The starting design is a 94-residue helical minibinder that rests three of its helices against a hemerythrin-like domain-containing protein from Pseudoalteromonas. All structures and binding effects described here are computed, and none has been measured.

Target sequence: MSNLITVYFEADHKRLDSLYLAFKHSFKEGNIKQAKAYFIAYKEGIEKHIVWEESVLFPFFEQQTGMLHGPTRVMTMEHQQVYRLNDAILACLEQQESSAAFELELEELLAGHNHKEENILYPMIDNNSNESQKAKLLLDIASLTNKP

Starting binder sequence: MKRLFEFFQRAIKKAREKSPEWGRLAPQIAGEALAEIMANPEIMNRLLRAEEVSLKSYLEYVKRVREEARREGDKIKEALAEFLEREIRKAMRQ

In silico complex, binder last:
């Protein structure tokens, strides 16, 4: 009955969006060192978020739905593009080169990606799990977060 | 999206009652159809706004599964796709 998984992971998307926007704002103001720090925080955060999904949420989704190579395959392929774009943007920032084209590509990718998770995958997980299973999912994710 | 997910559950349950093979394959076909929809931003945007579009999109995917299974000689998948086409058309008439 609860939408615990959707609410929890949407909140994390909002946290990561805020870090990315802080990067954009700092860069626009000419605060390049601060912009790079925000981008690194965003990158570390989203890449950990991806690990949570691929290690815990997506296997659970596949087990509960039987959709073994469906929606999670699309999300995992898009995750590879997020890693690529994150690396490219960071490299541009470190070399003091423009990352604007990569930023546009990442922003468009993430908007569509997060929209699909929030409106399809996360609700499907909530609708295919009882409350004990939802709690276990979050405990498993917490276990990953506590590792350095 | 609610109508499509409810249809998936109902159709998969019916398929599982027919055979263990259909019970395994039906969710895979449903997931593949959903993945194709998710890979197309225009379809995805319309799907989120219109429930009838979602069943039609699933029907079109299942028709392609039937045709491909026929060409490949996969009798089990072909029969399942024919069954799913009938179930989707029933749901669309409601």
């Amino acid at each position: 009955m609860s939408n615990l998984i959707t609410v929890y992971f949407e909140a994390d998307h909002k946290r990561l969006d805020s870090l990315y926007l802080a990067f954009k704002h700092s860069f626009k103001e000419g605060n390049i060192k601060q912009a790079k720090a925000y981008f690194i925080a965003y990158k570390e955060g989203i890449e950990k978020h991806i690990v949570w999904e691929e290690s815990v949420l997506f296997p659970f989704f596949e087990q509960q739905t039987g959709m073994l190579h469906g929606p999670t395959r699309v999300m995992t392929m898009e995750h590879q593009q997020v890693y690529r774009l994150n690396d490219a943007i960071l490299a541009c920032l470190e070399q003091q080169e423009s990352s604007a084209a990569f930023e546009l590509e990442l922003e468009e990718l993430l908007a569509g990606h997060n929209h699909k998770e929030e409106n399809i995958l996360y609700p499907m997980i909530d609708n295919n799990s009882n409350e004990s299973q939802k709690a276990k999912l979050l405990l498993d994710i917490a276990s990953l977060t506590n590792k350095p | 999206m609610k109508r499509l997910f409810e249809f998936f559950q109902r159709a998969i349950k019916k398929a599982r009652e027919k055979s263990p093979e259909w019970g395994r394959l039906a969710p895979q076909i449903a997931g593949e159809a959903l993945a194709e929809i998710m890979a197309n931003p225009e379809i995805m945007n319309r799907l989120l706004r219109a429930e009838e579009v979602s069943l039609k999109s699933y029907l079109e995917y299942v028709k392609r599964v039937r045709e491909e299974a026929r060409r490949e000689g996969d009798k089990i998948k072909e029969a399942l796709a024919e069954f799913l086409e009938r179930e989707i058309r029933k749901a669309m008439r409601q």

Near the binder's N terminus, Met1 and Phe5 lie against target Ile120, Phe5 also meets Met124, and Phe8 covers Met67. Along binder helix 2, Pro27 sits on target Gly66, Ala35 on Gly70, and Leu34 on Pro71, Ile120 and Met124. Binder Met38 nestles among target Pro71, Met75, Lys116 and Ile120, and its backbone hydrogen-bonds to Lys116. From helix 3, Met44 reaches target Lys116 and Ile120, and Leu48 meets His115.

The first mutant changes serine 57 to threonine, and predicted binding is much stronger. Neither residue at this helix 4 position holds a contact with the target, although binder Leu34 gains one with target Met67. The added methyl group may act indirectly through the binder's fold. This mutant becomes the running best.

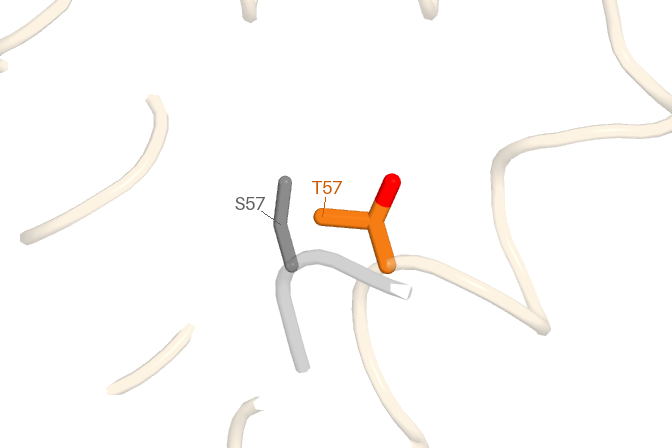
Serine 57 to threonine, with the old side chain gray and the new one orange; target residues, blue in close-ups, are too distant to appear here. Each close-up shows one of several predicted models, with close polar atoms joined by dashes; the text counts only contacts that most of the models share.

Changing tryptophan 22 to phenylalanine together with methionine 44 to arginine gives a far poorer predicted binder. Position 22, in helix 2, stays off the interface. Met44 lies against target His115, Lys116 and Ile120, whereas arginine only grazes Gly112 and His115, and binder Leu34 loses target Met67. A positive charge near Lys116 is a plausible problem, but the two substitutions cannot be judged separately. Neither is kept.

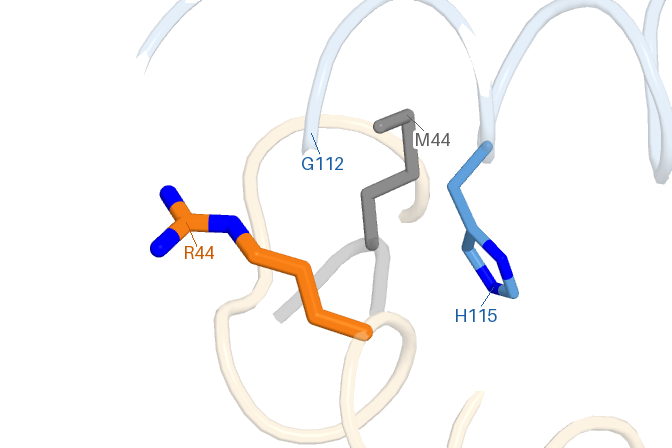
Methionine 44 to arginine beside target Gly112 and His115, with the old binder laid onto the new pose.

Methionine 38 to aspartate is computed to be highly unfavorable. Methionine fills a largely nonpolar site formed by target Pro71, Met75, Lys116 and Ile120, and with aspartate the binder cannot be placed reliably. A short, charged side chain probably leaves that site unfilled and is costly to remove from water.

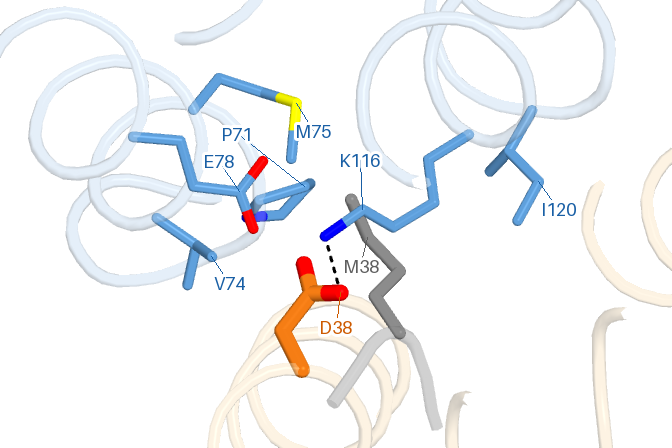
Methionine 38 to aspartate among target Pro71, Val74, Met75, Glu78, Lys116 and Ile120.

For proline 27 to leucine, the predicted effect is strongly negative. Proline fits against Gly66 in a target loop, while the mutant has no dependable binding arrangement. The compact ring may suit this close approach, or its restricted backbone may help shape helix 2.

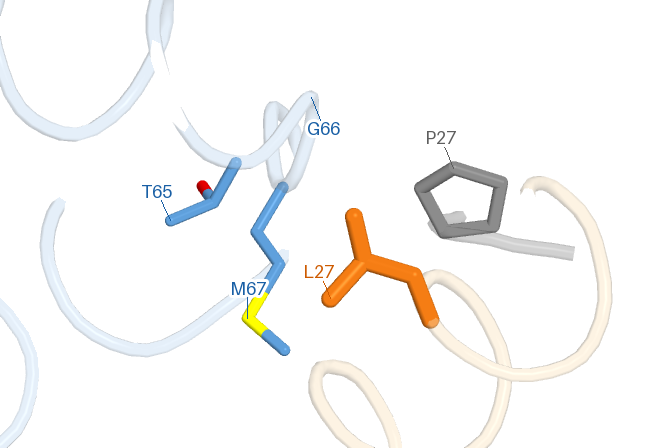
Proline 27 to leucine next to target Thr65, Gly66 and Met67.

With methionine 38 to glutamate, predicted binding is much weaker. The packing around target Pro71, Met75, Lys116 and Ile120 gives way to an uncertain placement. Glutamate is closer to methionine in length than aspartate is, which suggests that burying a negative charge is the shared problem. Met38 stays.

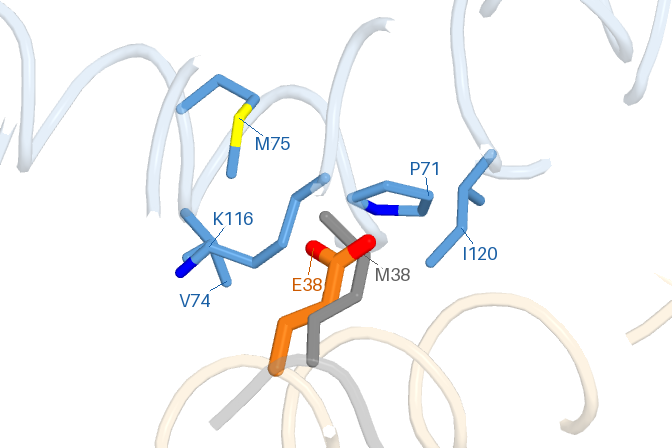
Methionine 38 to glutamate with target Pro71, Val74, Met75, Lys116 and Ile120.

Glutamate 51 to aspartate is predicted to be helpful and joins the running best. The substitution shortens a helix 4 side chain while keeping its charge. Neither version engages the target consistently, so the contacts do not explain the gain.

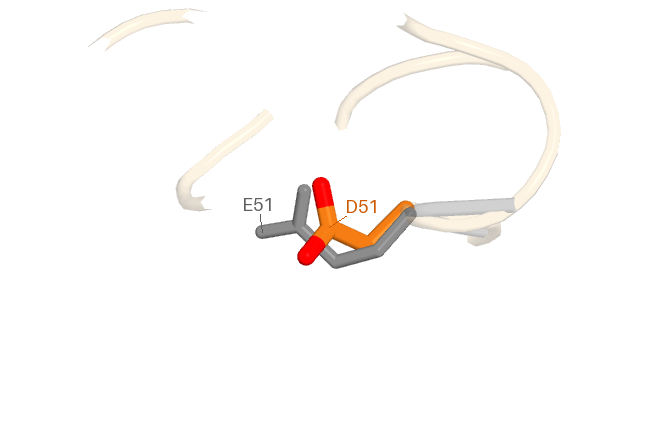
Glutamate 51 to aspartate, with no target residue near enough to draw.

Changing leucine 48 to valine makes a poorer predicted binder. Leucine spans target His115 and Asn119, but the shorter valine reaches only Asn119. Elsewhere, binder Leu34 gains target Ile120, and binder Gln9 loses a hydrogen bond to the backbone of target Asn127. Reduced reach may explain the result, as may valine's lower preference for helices. Leucine is retained.

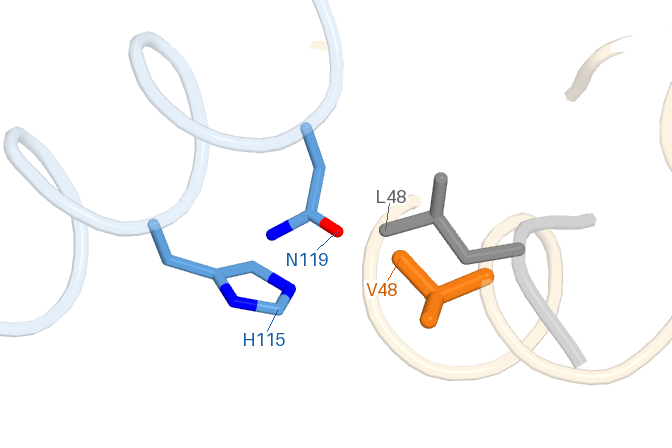
Leucine 48 to valine beside target His115 and Asn119.

Glycine 31 to leucine is predicted to be very harmful. This helix 2 glycine just brushes target Met67, Gly70 and Pro71, and the leucine mutant has no well-defined pose. The absence of a side chain probably lets the helix approach the target loop, leaving no room for leucine.

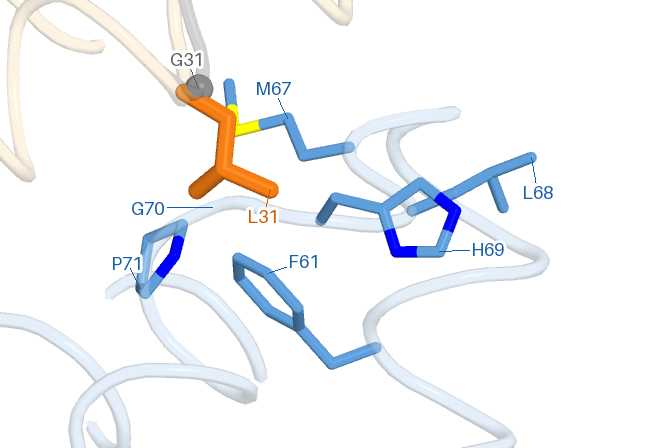
Glycine 31 to leucine, laid onto the earlier design's pose, with target Phe61 and Met67 through Pro71.

The pairing of glutamine 9 to arginine and alanine 39 to asparagine is computed to be favorable. In helix 1, Gln9 hydrogen-bonds to target Asn128 and the backbone of Asn127, whereas arginine only skims them. In helix 2, Ala39 has no lasting contact, but asparagine rests on target Val74, which binder Met38 now reaches too. Better coverage of Val74 may outweigh the lost hydrogen bonds, though neither substitution is tested alone. Both enter the running best.

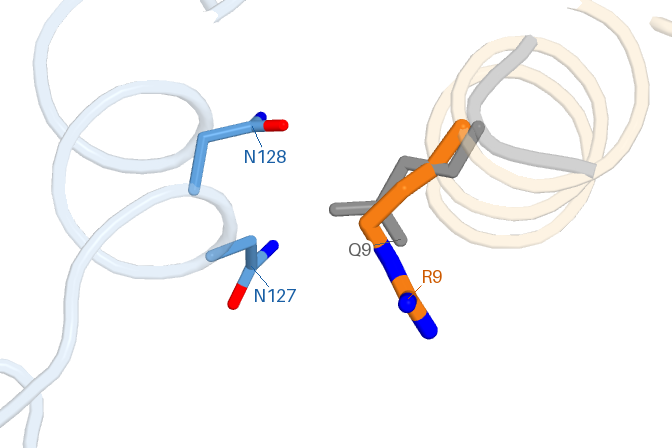
Glutamine 9 to arginine near target Asn127 and Asn128.

Arginine 16 to alanine leaves predicted binding about the same. The helix 1 arginine lightly touches target Thr65 and Gly66, and alanine makes no persistent contact, so this edge of the interface seems to contribute little. The running best keeps arginine.

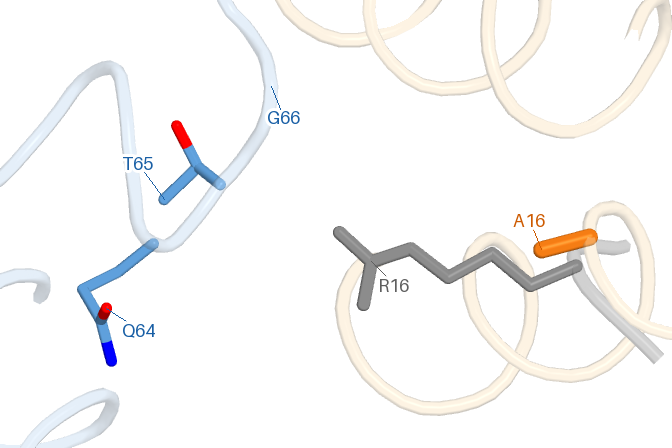
Arginine 16 to alanine near target Gln64, Thr65 and Gly66.

Alanine 35 to leucine is predicted to be harmless but brings no clear gain, and it is not adopted. Leucine keeps the contact with target Gly70 and adds Val74. Binder Phe5 gains target Pro123 and a backbone hydrogen bond to Asn127, and binder Met44 gains His115. Meanwhile, binder Met1, Met38 and Asn39 lose target Ile120, Met75 and Val74, respectively. The extra bulk appears to redistribute the packing without improving it.

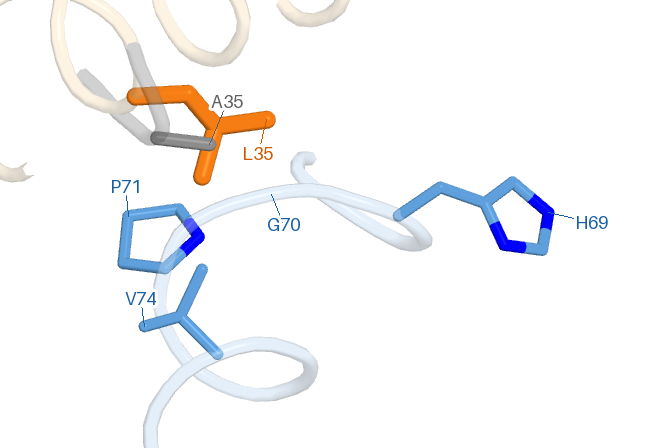
Alanine 35 to leucine with target His69, Gly70, Pro71 and Val74.

Predicted binding is far weaker after changing proline 27 to methionine. The new side chain still lies on target Gly66, but binder Met38 loses target Val74. Touching Gly66 is apparently not enough, and a flexible chain may fail to position helix 2 as proline does.

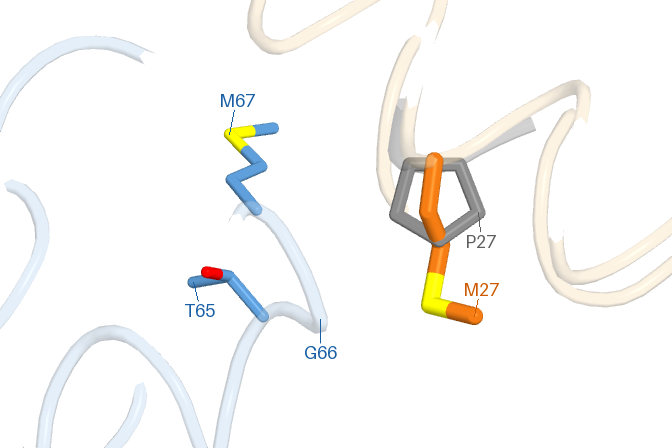
Proline 27 to methionine beside target Thr65, Gly66 and Met67.

Proline 27 to lysine has a large negative predicted effect. The contact with target Gly66 persists and binder Met44 gains target His115, but binder Phe8 comes away from target Met67. Since charged and nonpolar replacements both fare badly, losing proline's shape is a likelier cause than charge.

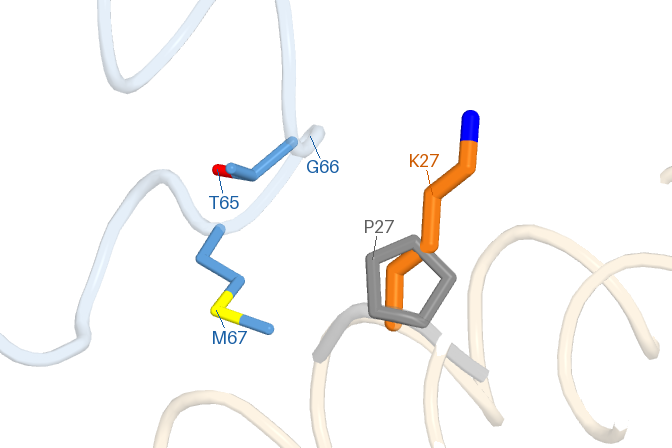
Proline 27 to lysine alongside target Thr65, Gly66 and Met67.

Changing phenylalanine 8 to glycine is computed to be very unfavorable. The aromatic ring covers target Met67, and glycine offers nothing in its place. Binder Asn45 also loses its hydrogen bond to target His115. Besides removing nonpolar packing, glycine may loosen helix 1. Phe8 remains.

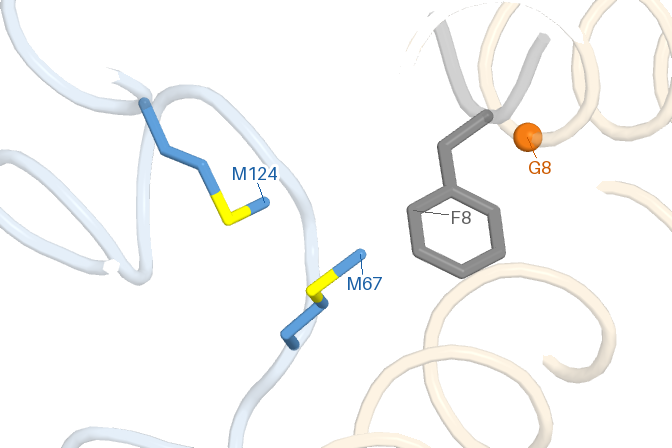
Phenylalanine 8 to glycine with target Met67 and Met124.

The mutant combining phenylalanine 5 to isoleucine and proline 27 to histidine is a much poorer predicted binder. Isoleucine keeps target Met124 but loses Ile120. Histidine retains target Gly66 and adds both packing and a hydrogen bond to the backbone at Thr65, while binder Phe8 loses target Met67. The other Pro27 mutants suggest that removing proline could suffice for the drop, so the cost of Ile5 is unknown.

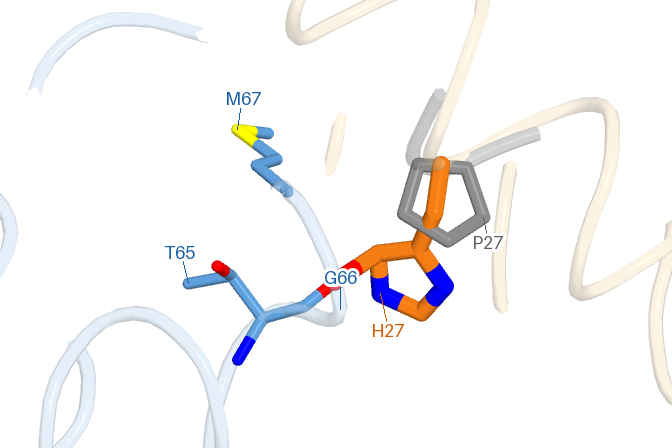
Proline 27 to histidine next to target Thr65, Gly66 and Met67.

For arginine 9 to asparagine with lysine 18 to isoleucine, the predicted effect is about neutral. Asparagine, like arginine, only brushes target Asn127 and Asn128, and position 18 in helix 1 has no stable contact either way. Unless the two effects cancel, position 9 does not need arginine. The pair is not carried forward.

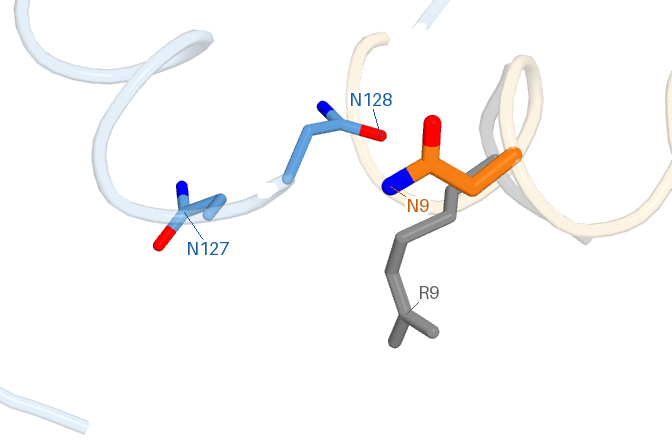
Arginine 9 to asparagine near target Asn127 and Asn128.

The best design overall carries serine 57 to threonine, glutamate 51 to aspartate, glutamine 9 to arginine and alanine 39 to asparagine. Its predicted binding is much stronger than that of the starting design, and its interface is modelled with confidence.

Final binder sequence: MKRLFEFFRRAIKKAREKSPEWGRLAPQIAGEALAEIMNNPEIMNRLLRADEVSLKTYLEYVKRVREEARREGDKIKEALAEFLEREIRKAMRQ

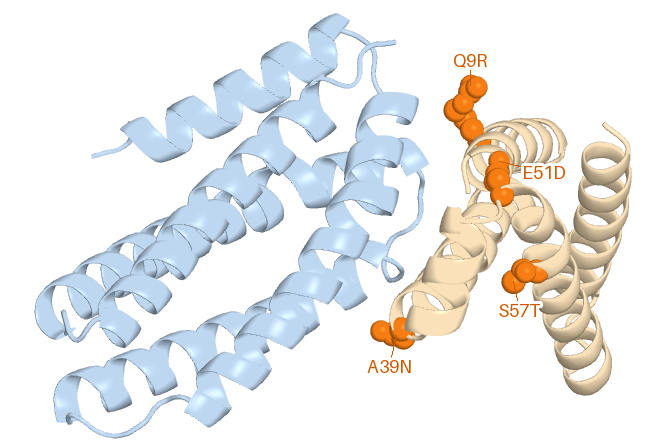
The final complex, with the target pale blue, the binder pale orange and side chains that differ from the start as orange spheres.

Against this target, the predictions favor a mostly nonpolar face that fits closely around the loop containing Gly66, Met67 and Gly70. On the binder, that means proline at 27, glycine at 31 and a large hydrophobic side chain such as Phe8 over target Met67. Binder Met38 supplies a long, uncharged chain between target Pro71, Val74, Met75, Lys116, Ile120 and Leu121. Binder Phe5, Leu34 and Met44 extend the nonpolar patch, Leu48 has the reach for target His115, and Asn39 adds coverage of target Val74. Binder positions 9, 16 and 35 appear more tolerant, while Asp51 and Thr57 help without steady target contact. The predictions argue against acidic residues at 38, bulk at 31, replacing Pro27, trimming Phe8 or Leu48 and, less certainly, arginine at 44.